The site on 8-oxo-dGTP diphosphatase, an enzyme that hydrolyses an oxidized nucleotide, posed a problem of mixed chemistry. Aromatic and aliphatic side chains lay among charged groups and exposed loop backbone, so an antibody had to cover the nonpolar surface without leaving polar groups buried and unpaired. Every complex described here was a computed model, and every binding outcome was predicted from such models, not measured.

Target sequence: MSAQPQSQGRKHTEVAVGVLIRPADDALLLSTRPEGKAYAGFWEFPGGKIEAGETVEQALRRELQEELGITIAGAEVWKITEHDYPHALVRLHWCKVTAWSGEFEMREGQEMRWQQLPLDVTPVLPGAMPVLGWLAEERGTPYVAGSAA

Starting antibody Fv: VH: EVQLVESGGGLVQPGGSLRLSCAASGFTDDNPIMNWVRQAPGKGLEWVGEIIITFEWPTTHYAESVKGRFTISRDDSKNSLYLQMNSLKTEDTAVYYCARDMIYGFLAGGSPSDEEPWGQGTTVTVSS VL: DIVMTQTPLSLSVTPGQPASISCKSSQSLEDDLGFNYLNWVLQKPGQSPQRLIYEASVRFSGVPDRFSGSGSGTDFTLKISRVEAEDVGVYYCMQSLVLPTFGQGTKLEIK

In silico complex, binder last:
């Protein structure tokens, strides 16, 4: 007998996530997940799957145009995180974005808010918390997540 | 070696207050998510609330049955989780467990671990 | 809140025979990437709860392979291919897509 695994290899999913930073005051753009999606109403950084044949920047440009109506001038991959599950590998490319053109338009029925740290929106997608911690460290906040031990 | 140990349970009158503690030890990862779950006598499990701490901005969430009466906090210097229970009702009578991350999936940010036991529980009895 | 409904609430099984427990959610537990936030937990008599399955079908280490989970979206199943005496207890499904909620529990007994 041999066990038949679900596919012969793990599913690999690549995701581009935009950390939009407003140049005037370094505010961060967060938006809600729209109705009809998992975690609807949770605050997150915008982004989406990298499709076959796309670079990270191409995917992020497409996703931000689709979701927010803007055209980014570029994207700098800042951090890469992985979620390594027995049945799947998900890799997130966190990109800092500091320049764009066009007017913000909530094309998916979401809300958006420019946020300083600490955030004043809730609930926040738990997967975004490490990134917020790293941003706080870069900015010299007094709190350092996970250092108490 | 990894342990979660609840304490602070006891007998209290309706309308009273009680503070539960959960001491964590032996963990080697830096998991920011902690939960309280309770079980009334002869009943099933009921999630009570969570705290997520990655920096100085803790986020807490509560079940509707306890919102406004219960408060979760964490003391990083003591590696301890607390549940402050106010305005206690007879229906709050239960064994209270603490548990780390109960959320597994990409968007949840949690990481599955074989070393995430539930604590042994502490009993709260609310009775006149 | 997402309501989790388990059936049956009680199950009496002859040792060596299969058992099956259904869990239905009031809304989809599947995210944009196809991950299902459905978990199974076992509480043996007199013990604290212990984790069995996450992501609908993935066993935690140390969980015997006679336990298997399946399903997606709103309909999920836990199966035990051959029930043993040590499997007695109450089985809970729990969603973790949003604020966690548990099913009512299914008590498994040996007859």
């Amino acid at each position: 007998m041999s066990a038949q695994p679900q596919s012969q290899g793990r599913k690999h999913t690549e995701v581009a996530v935009g950390v939009l930073i407003r140049p005037a005051d370094d505010a961060l753009l967060l938006s809600t997940r729209p109705e009809g999606k998992a975690y609807a109403g949770f605050w997150e950084f915008p982004g989406g799957k990298i499709e076959a044949g796309e670079t990270v920047e191409q995917a992020l440009r497409r996703e931000l145009q689709e979701e927010l109506g803007i055209t980014i001038a570029g994207a700098e991959v800042w951090k890469i995180t992985e979620h390594d599950y027995p049945h799947a590998l998900v890799r997130l490319h966190w990109c800092k974005v500091t320049a764009w053109s066009g007017e913000f338009e909530m094309r998916e029925g979401q809300e958006m808010r420019w946020q300083q740290l600490p955030l004043d929106v809730t609930p926040v997608l738990p997967g975004a918390m490490p990134v917020l911690g790293w941003l706080a460290e870069e900015r010299g906040t007094p709190y350092v997540a996970g250092s108490a031990a | 070696e990894v342990q979660l140990v609840e304490s602070g349970g006891g007998l209290v009158q309706p309308g009273g207050s009680l503070r539960l503690s959960c001491a964590a030890s032996g963990f080697t990862d830096d998991n920011p998510i902690m939960n309280w779950v309770r079980q009334a006598p002869g009943k099933g499990l009921e999630w009570v609330g969570e705290i997520i701490i990655t920096f100085e901005w803790p986020t807490t969430h509560y079940a509707e049955s306890v919102k406004g009466r219960f408060t979760i906090s964490r003391d990083d210097s003591k590696n301890s989780l607390y549940l402050q229970m106010n305005s206690l009702k007879t229906e709050d009578t239960a064994v209270y467990y603490c548990a780390r991350d109960m959320i597994y999936g990409f968007l949840a940010g949690g990481s599955p671990s074989d070393e995430e036991p539930w604590g042994q529980g502490t009993t709260v009895t609310v009775s006149s | 809140d997402i309501v989790m409904t388990q059936t049956p609430l009680s199950l009496s099984v002859t040792p060596g025979q299969p058992a099956s427990i259904s869990c239905k959610s009031s809304q989809s537990l599947e995210d944009d990437l196809g991950f299902n936030y459905l978990n199974w937990v076992l509480q043996k008599p007199g013990q604290s709860p212990q984790r069995l399955i996450y992501e609908a079908s993935v066993r935690f280490s140390g969980v015997p392979d006679r336990f298997s989970g399946s399903g997606s979206g709103t309909d999920f199943t836990l199966k035990i291919s051959r029930v043993e005496a040590e499997d007695v207890g109450v089985y809970y499904c729990m969603q973790s897509l949003v604020l966690p909620t548990f099913g009512q529990g299914t008590k498994l007994e040996i007859k």

Numbering ran sequentially along each chain. Binder residues are marked VH or VL, and all others belong to the target. The starting Fv served as the first lead.

The first candidate was VH I103T + L107F + P112G, all in CDR-H3. VH I103 had grazed target Y39, and VH P112 had rested on Y85. VH L107 had nestled against R33, Y39 and L125, with a backbone hydrogen bond to G127. Predicted affinity decreased, and the candidate was dropped. The model settled on no reliable binding arrangement, so the loss could not be traced to any one mutation.

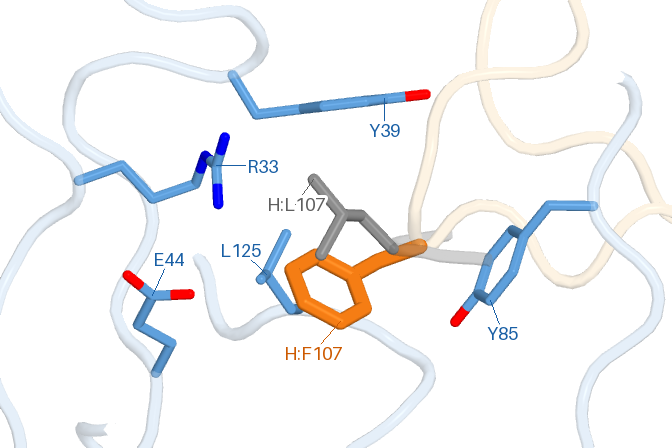
VH L107F is shown with the old side chain in gray, the new one in orange, and target R33, Y39, E44, Y85 and L125 in blue. Each close-up shows one of several predicted models, with close polar atoms joined by dashes; the text counts only contacts that most of the models share.

VH G105W + L107S changed the same leucine along with a CDR-H3 glycine that had brushed target Y85. The prediction was about level with the current lead, which was kept. In a shifted pose, VH S107 only skimmed R33, while VH W105 lay against Y39, L125 and P126. The tryptophan may have compensated by covering much of the nonpolar patch that the leucine vacated.

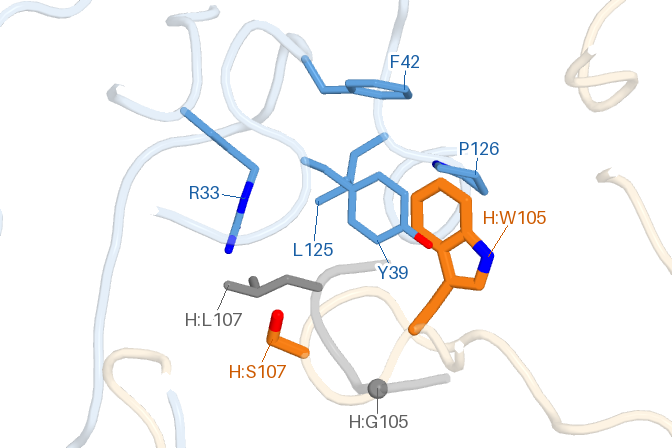
VH L107S and G105W appear with target R33, Y39, F42, L125 and P126, the old binder overlaid on the new pose.

In VH I52V + G110A, the CDR-H2 isoleucine had made faint contact with target P126 and M129, and the CDR-H3 glycine with Y85. Predicted affinity was essentially unchanged, and neither mutation was adopted. The binder moved so that VH V52 met F42, while VH A110 found no consistent partner. Exchanging such marginal contacts probably mattered little.

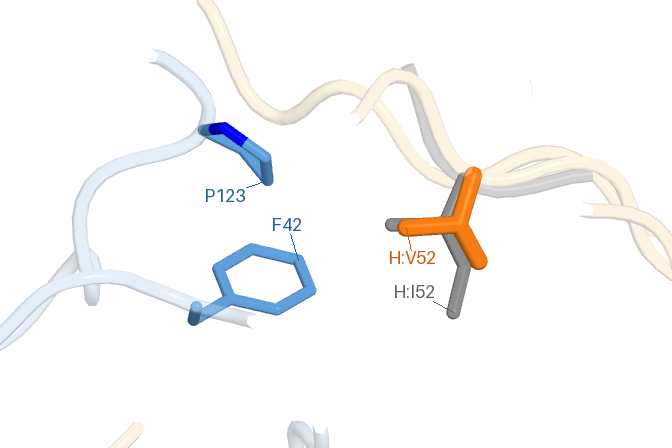
VH I52V is drawn beside target F42 and P123, with the old binder superimposed on the new pose.

VH E56G removed a CDR-H2 glutamate that had no lasting contact with the target. The modelled interaction got stronger, and this candidate became the current lead. VH G56 only brushed target A145, G146 and A148, but contacts appeared elsewhere: VH F55 with M129, VH T59 with P123, and VH F106 with Y85. Shedding an unpaired charge, or gaining glycine's backbone freedom, may have let the loops settle closer.

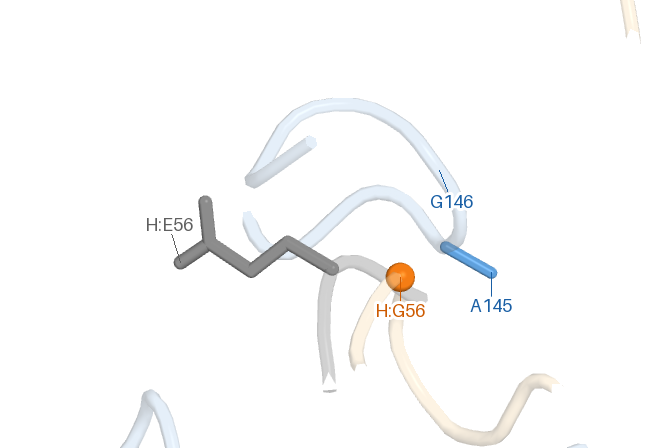
VH E56G is shown near target A145 and G146, the old binder laid over the new pose.

VH T54V swapped a hydroxyl for a methyl group in CDR-H2. The threonine had hydrogen-bonded to the backbone of target V124 and leaned on M129. This candidate came out behind in the prediction and was set aside. Valine kept the M129 contact but could not form the hydrogen bond. Elsewhere, VH F55 gained G133 and VH F106 lost its packing against Y85. Since threonine and valine are similar in size, the missing hydroxyl was the likely cost.

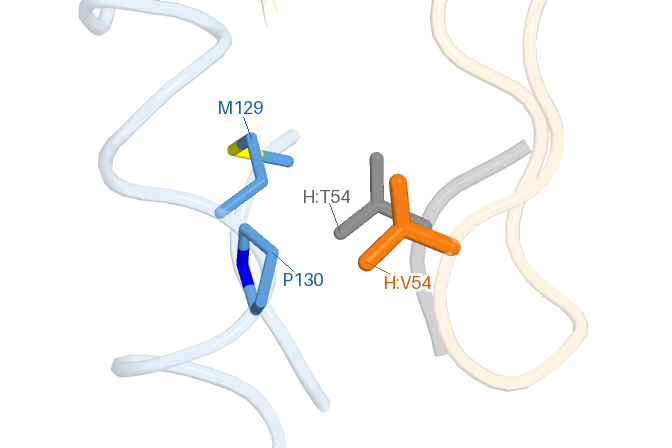
VH T54V appears with target M129 and P130, the old binder overlaid on the new pose.

VH F106P + VL V98I altered CDR-H3 and CDR-L3. The phenylalanine had covered target H83, Y85 and V90 and made a backbone hydrogen bond to Y85, whereas the valine had no regular partner. The pair was predicted to stabilize the complex and was carried forward. VH P106 covered the same residues without that hydrogen bond, and VL I98 reached Y39. VL D32 also gained a salt bridge to R33 and a backbone hydrogen bond to K49. Proline may have stiffened its loop while isoleucine added nonpolar contact, but their contributions could not be separated.

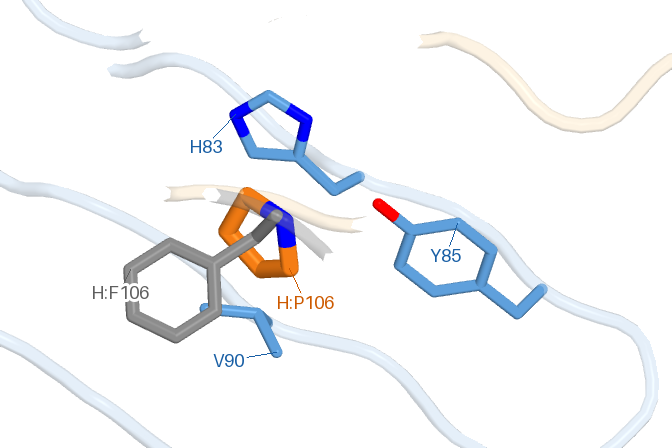
VH F106P is shown against target H83, Y85 and V90.

Next came VH G56E + G105L + P106Q. In the current lead, VH G56 grazed target A145, VH G105 made a backbone hydrogen bond to Y85, and VH P106 sat on H83, Y85 and V90. The candidate was expected to be a weaker binder and was not kept. It took a different pose, with VH E56 and L105 lacking steady partners and VH Q106 scarcely reaching Y85. A polar side chain on that patch probably hurt, as might the return of the glutamate.

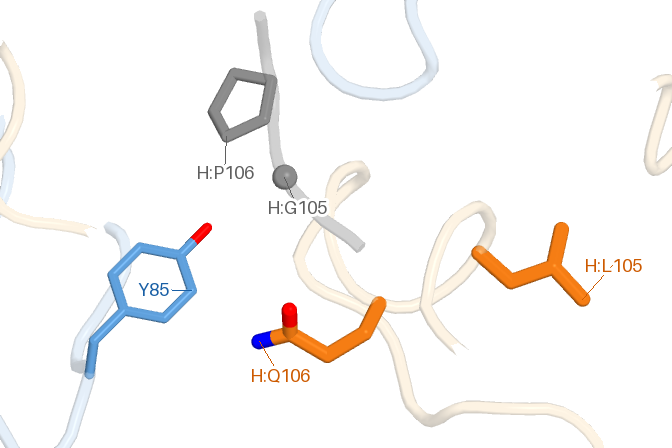
VH P106Q and G105L are drawn with target Y85, the old binder superimposed on the new pose.

VL D32E lengthened an acidic CDR-L1 residue that had a salt bridge to target R33 and a backbone hydrogen bond to K49. The modelled interaction held about steady, so the current lead stayed. Glutamate preserved the salt bridge but not the hydrogen bond, suggesting that the charge pair tolerated either length.

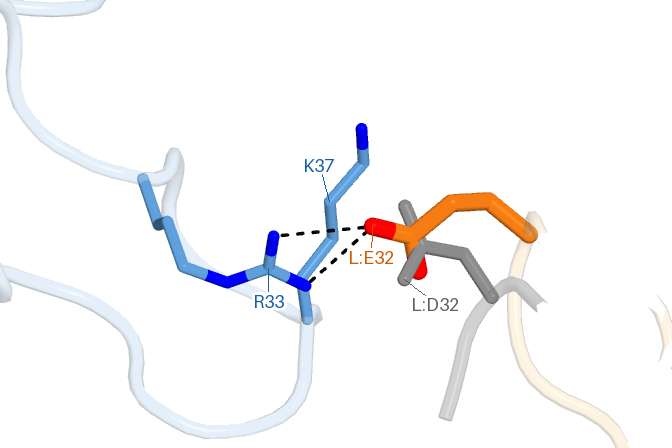
VL D32E is shown beside target R33 and K37.

VL D32E + L97T combined that mutation with one in CDR-L3, where the leucine had contacted target A38 and Y39 and made a backbone hydrogen bond to Y39. Predicted affinity increased, and both mutations entered the current lead. In the shifted pose, VL E32 held R33 and VL T97 touched A38. VL S96 took over the hydrogen bond to Y39, and VL L33 gained V15. Because VL D32E alone had been neutral, the gain pointed to VL L97T, at least alongside the glutamate. The smaller side chain perhaps let the loop reseat.

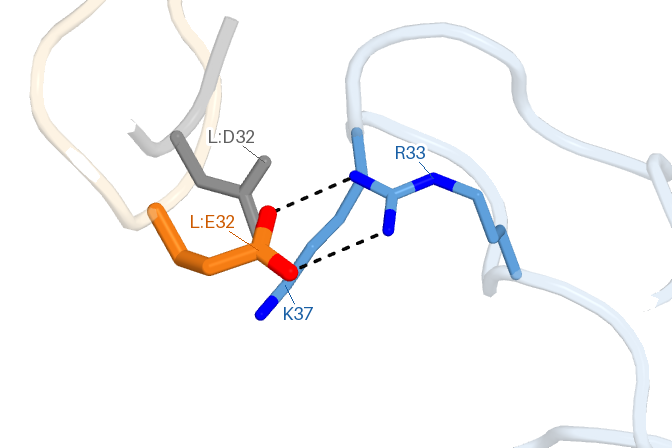
The VL D32E mutation of this pair appears with target R33 and K37.

VH T59N + VL R59D replaced a CDR-H2 threonine lying on target M129 and a CDR-L2 arginine that just reached Q4. The candidate came out roughly even in the prediction and was not adopted. As the pose shifted, VH N59 kept M129 and hydrogen-bonded to the V124 backbone, while VL D59 had no stable contact. VH W57 picked up P118 and L119, but VL I98 lost F42, so gains in one region may have been paid for in another.

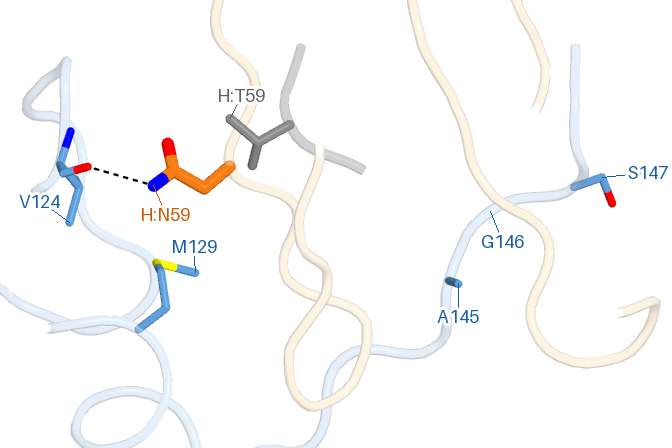
VH T59N is drawn among target V124, M129, A145, G146 and S147.

VL E55S + S61M lay in CDR-L2. The glutamate had rested against target H87 and hydrogen-bonded to it, while the serine had no settled contact. Predicted affinity hardly moved, leaving the current lead in place. VL S55 only brushed H87, VL M61 remained unengaged, and VL V58 gained P86. The hydrogen bond to H87 therefore seemed dispensable in this setting.

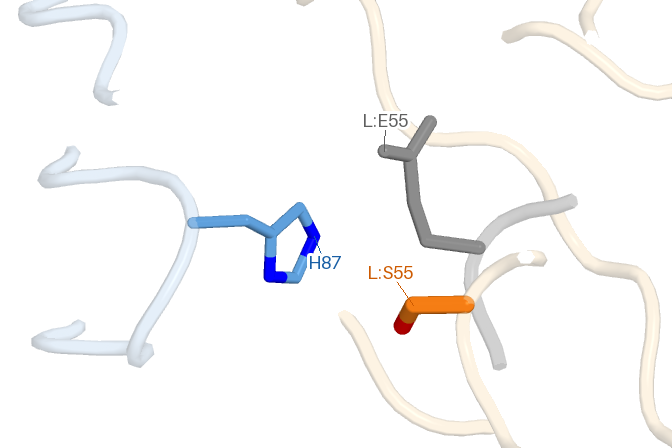
VL E55S is shown next to target H87.

VH G109N + VL D31I changed two lightly engaged residues. The CDR-H3 glycine had skimmed target H83 and G127, and the CDR-L1 aspartate R33 and A38. The modelled interaction got much weaker, and the pair was discarded. VH N109 met P126 and VL I31 met K37, but the binder shifted. VH P112 lost Y85, VL L33 lost a backbone hydrogen bond to K11, and VH F55 traded G133 for L119 and V124. Crowding at the glycine or removing an acid beside basic residues could each have been responsible.

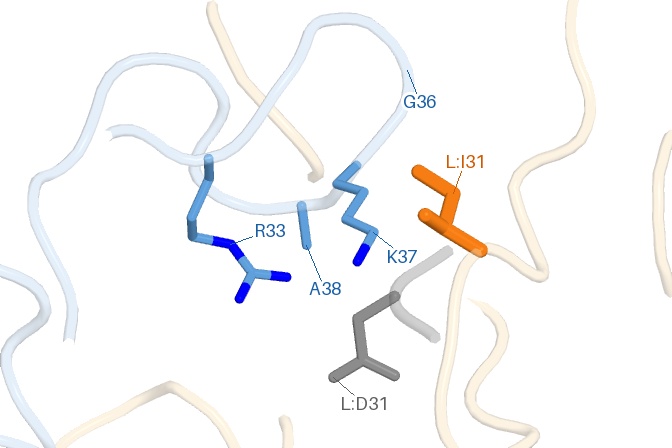
VL D31I appears with target R33, G36, K37 and A38.

VH F55Y + VL S96V + VL I98M spanned CDR-H2 and CDR-L3. The phenylalanine had lain against target G133 and E137, the serine had made a backbone hydrogen bond to Y39, and the isoleucine had touched F42. This candidate came out ahead in the prediction and became the current lead. VH Y55 contacted G133 and Y143, VL M98 retained F42, and VL V96 only grazed Y39. A new hydrogen bond joined the backbones of VL E30 and target A38. That bond and the aromatic contact with Y143 may have helped, though no single mutation could be credited.

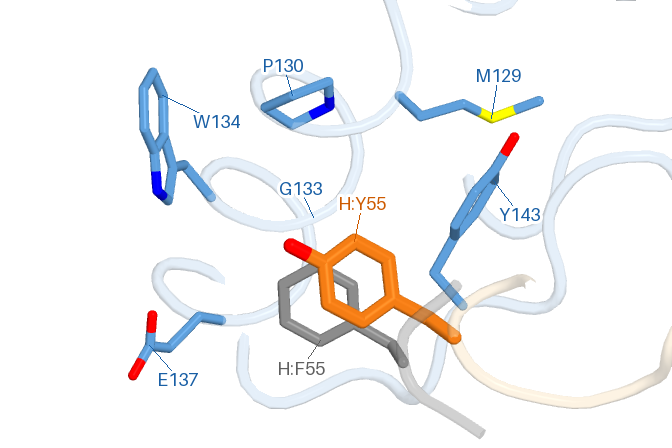
VH F55Y is shown with target M129, P130, G133, W134, E137 and Y143.

In VL L33V + E55R, the CDR-L1 leucine had sat against target V15 and K49, and the CDR-L2 glutamate had hydrogen-bonded to H87. The pair was predicted to destabilize the complex severely and was rejected. VL V33 instead touched T13 and made a backbone hydrogen bond to K11, while VL R55 lay on Y85. The bond between VL E30 and target A38 vanished, as did the contacts of VL Y37 with A38 and Y39. Since serine had been tolerated at VL 55, arginine's bulk or charge, or the shortening at VL 33, seemed likelier causes than the loss of glutamate itself.

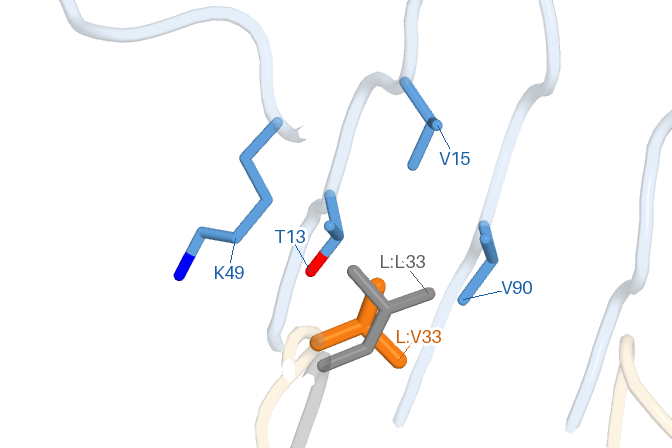
VL L33V is drawn with target T13, V15, K49 and V90.

VH P106S + L107T put two hydroxyl side chains into CDR-H3. The proline had covered target H83 and V90, and the leucine had engaged R33, Y39, L125 and the G127 backbone. Predicted affinity decreased sharply, so the current lead stood. In a shifted pose, VH S106 made a backbone hydrogen bond to Y85 but lost the packing, and VH T107 scarcely reached L125. Unlike the earlier candidate with serine at VH 107, this one had no tryptophan at VH 105, and the uncovered nonpolar surface probably explained the loss.

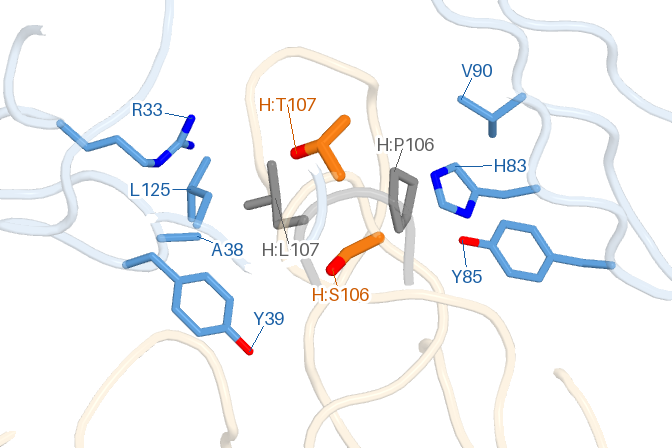
VH L107T and P106S appear with target R33, Y39, H83, Y85, V90 and L125.

VH Y55N + VH S111G + VL T97L replaced the CDR-H2 tyrosine on target G133 and Y143, a CDR-H3 serine without a steady partner, and the CDR-L3 threonine that by then only brushed A38 and Y39. The candidate was expected to bind about as well as the current lead and was not adopted. VH N55 hydrogen-bonded to the V121 backbone and touched V124, VH G111 grazed Y85, and VL L97 rested on A38. The pose shifted, and gains such as a hydrogen bond from VH T54 to V124 apparently balanced contacts lost by VH P112, VL E30 and VL L33.

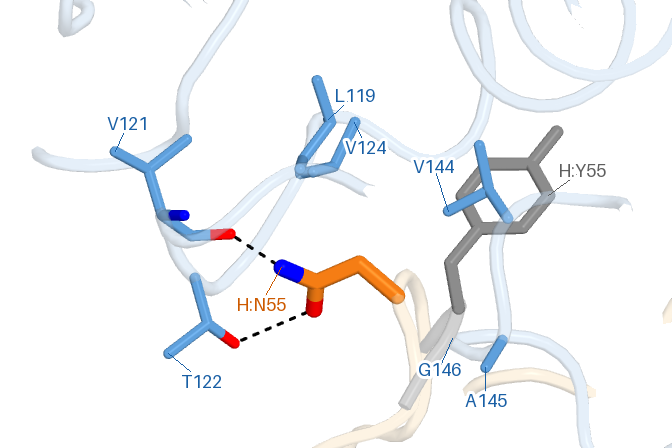
VH Y55N is drawn among target L119, V121, T122, V124, V144, A145 and G146, with the old binder overlaid on the new pose.

The best design overall was the lead established by VH F55Y + VL S96V + VL I98M. Relative to the start, it carried VH F55Y + E56G + F106P and VL D32E + S96V + L97T + V98M. It was predicted to be a far stronger binder, and its interface was modelled with confidence.

Final sequence: VH: EVQLVESGGGLVQPGGSLRLSCAASGFTDDNPIMNWVRQAPGKGLEWVGEIIITYGWPTTHYAESVKGRFTISRDDSKNSLYLQMNSLKTEDTAVYYCARDMIYGPLAGGSPSDEEPWGQGTTVTVSS VL: DIVMTQTPLSLSVTPGQPASISCKSSQSLEDELGFNYLNWVLQKPGQSPQRLIYEASVRFSGVPDRFSGSGSGTDFTLKISRVEAEDVGVYYCMQVTMLPTFGQGTKLEIK

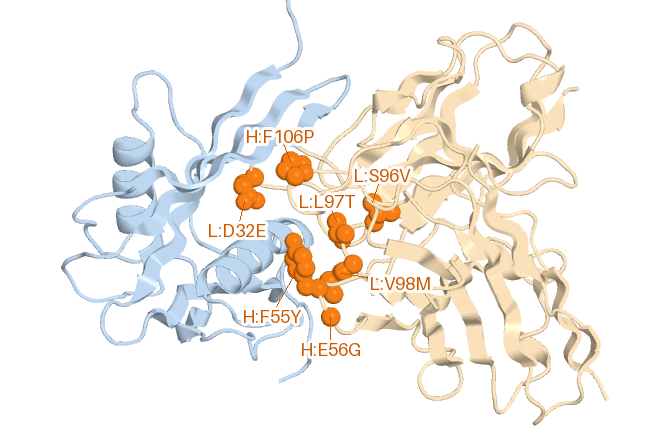
The whole final complex is shown with the target in pale blue, the binder in pale orange, and side chains that differ from the start as orange spheres.

Taken together, the predictions favored a CDR-H3 that covered two largely nonpolar patches. Proline at VH 106 suited target H83 and V90, and leucine at VH 107 suited Y39 and L125, while VH G105, VH P112 and VL F35 engaged Y85. The light chain of the best design added an acid at VL 32 for R33, where aspartate or glutamate served, leucine at VL 33 for V15 and K49, and a nonpolar side chain at VL 98 for F42. VL E30 and VL Y37 held the target loop around A38. In CDR-H2, single mutations supported glycine over glutamate at VH 56 and threonine over valine at VH 54. VH 55 and VL 97 appeared to depend more on their surroundings, with tyrosine and threonine in the best combination.

The predictions disfavored candidates that put polar residues at VH 106 and 107 without replacing the lost coverage. They also disfavored those with phenylalanine at VH 107, asparagine at VH 109, isoleucine for the acid at VL 31, valine at VL 33 or arginine at VL 55, although each of these was tried only alongside other mutations.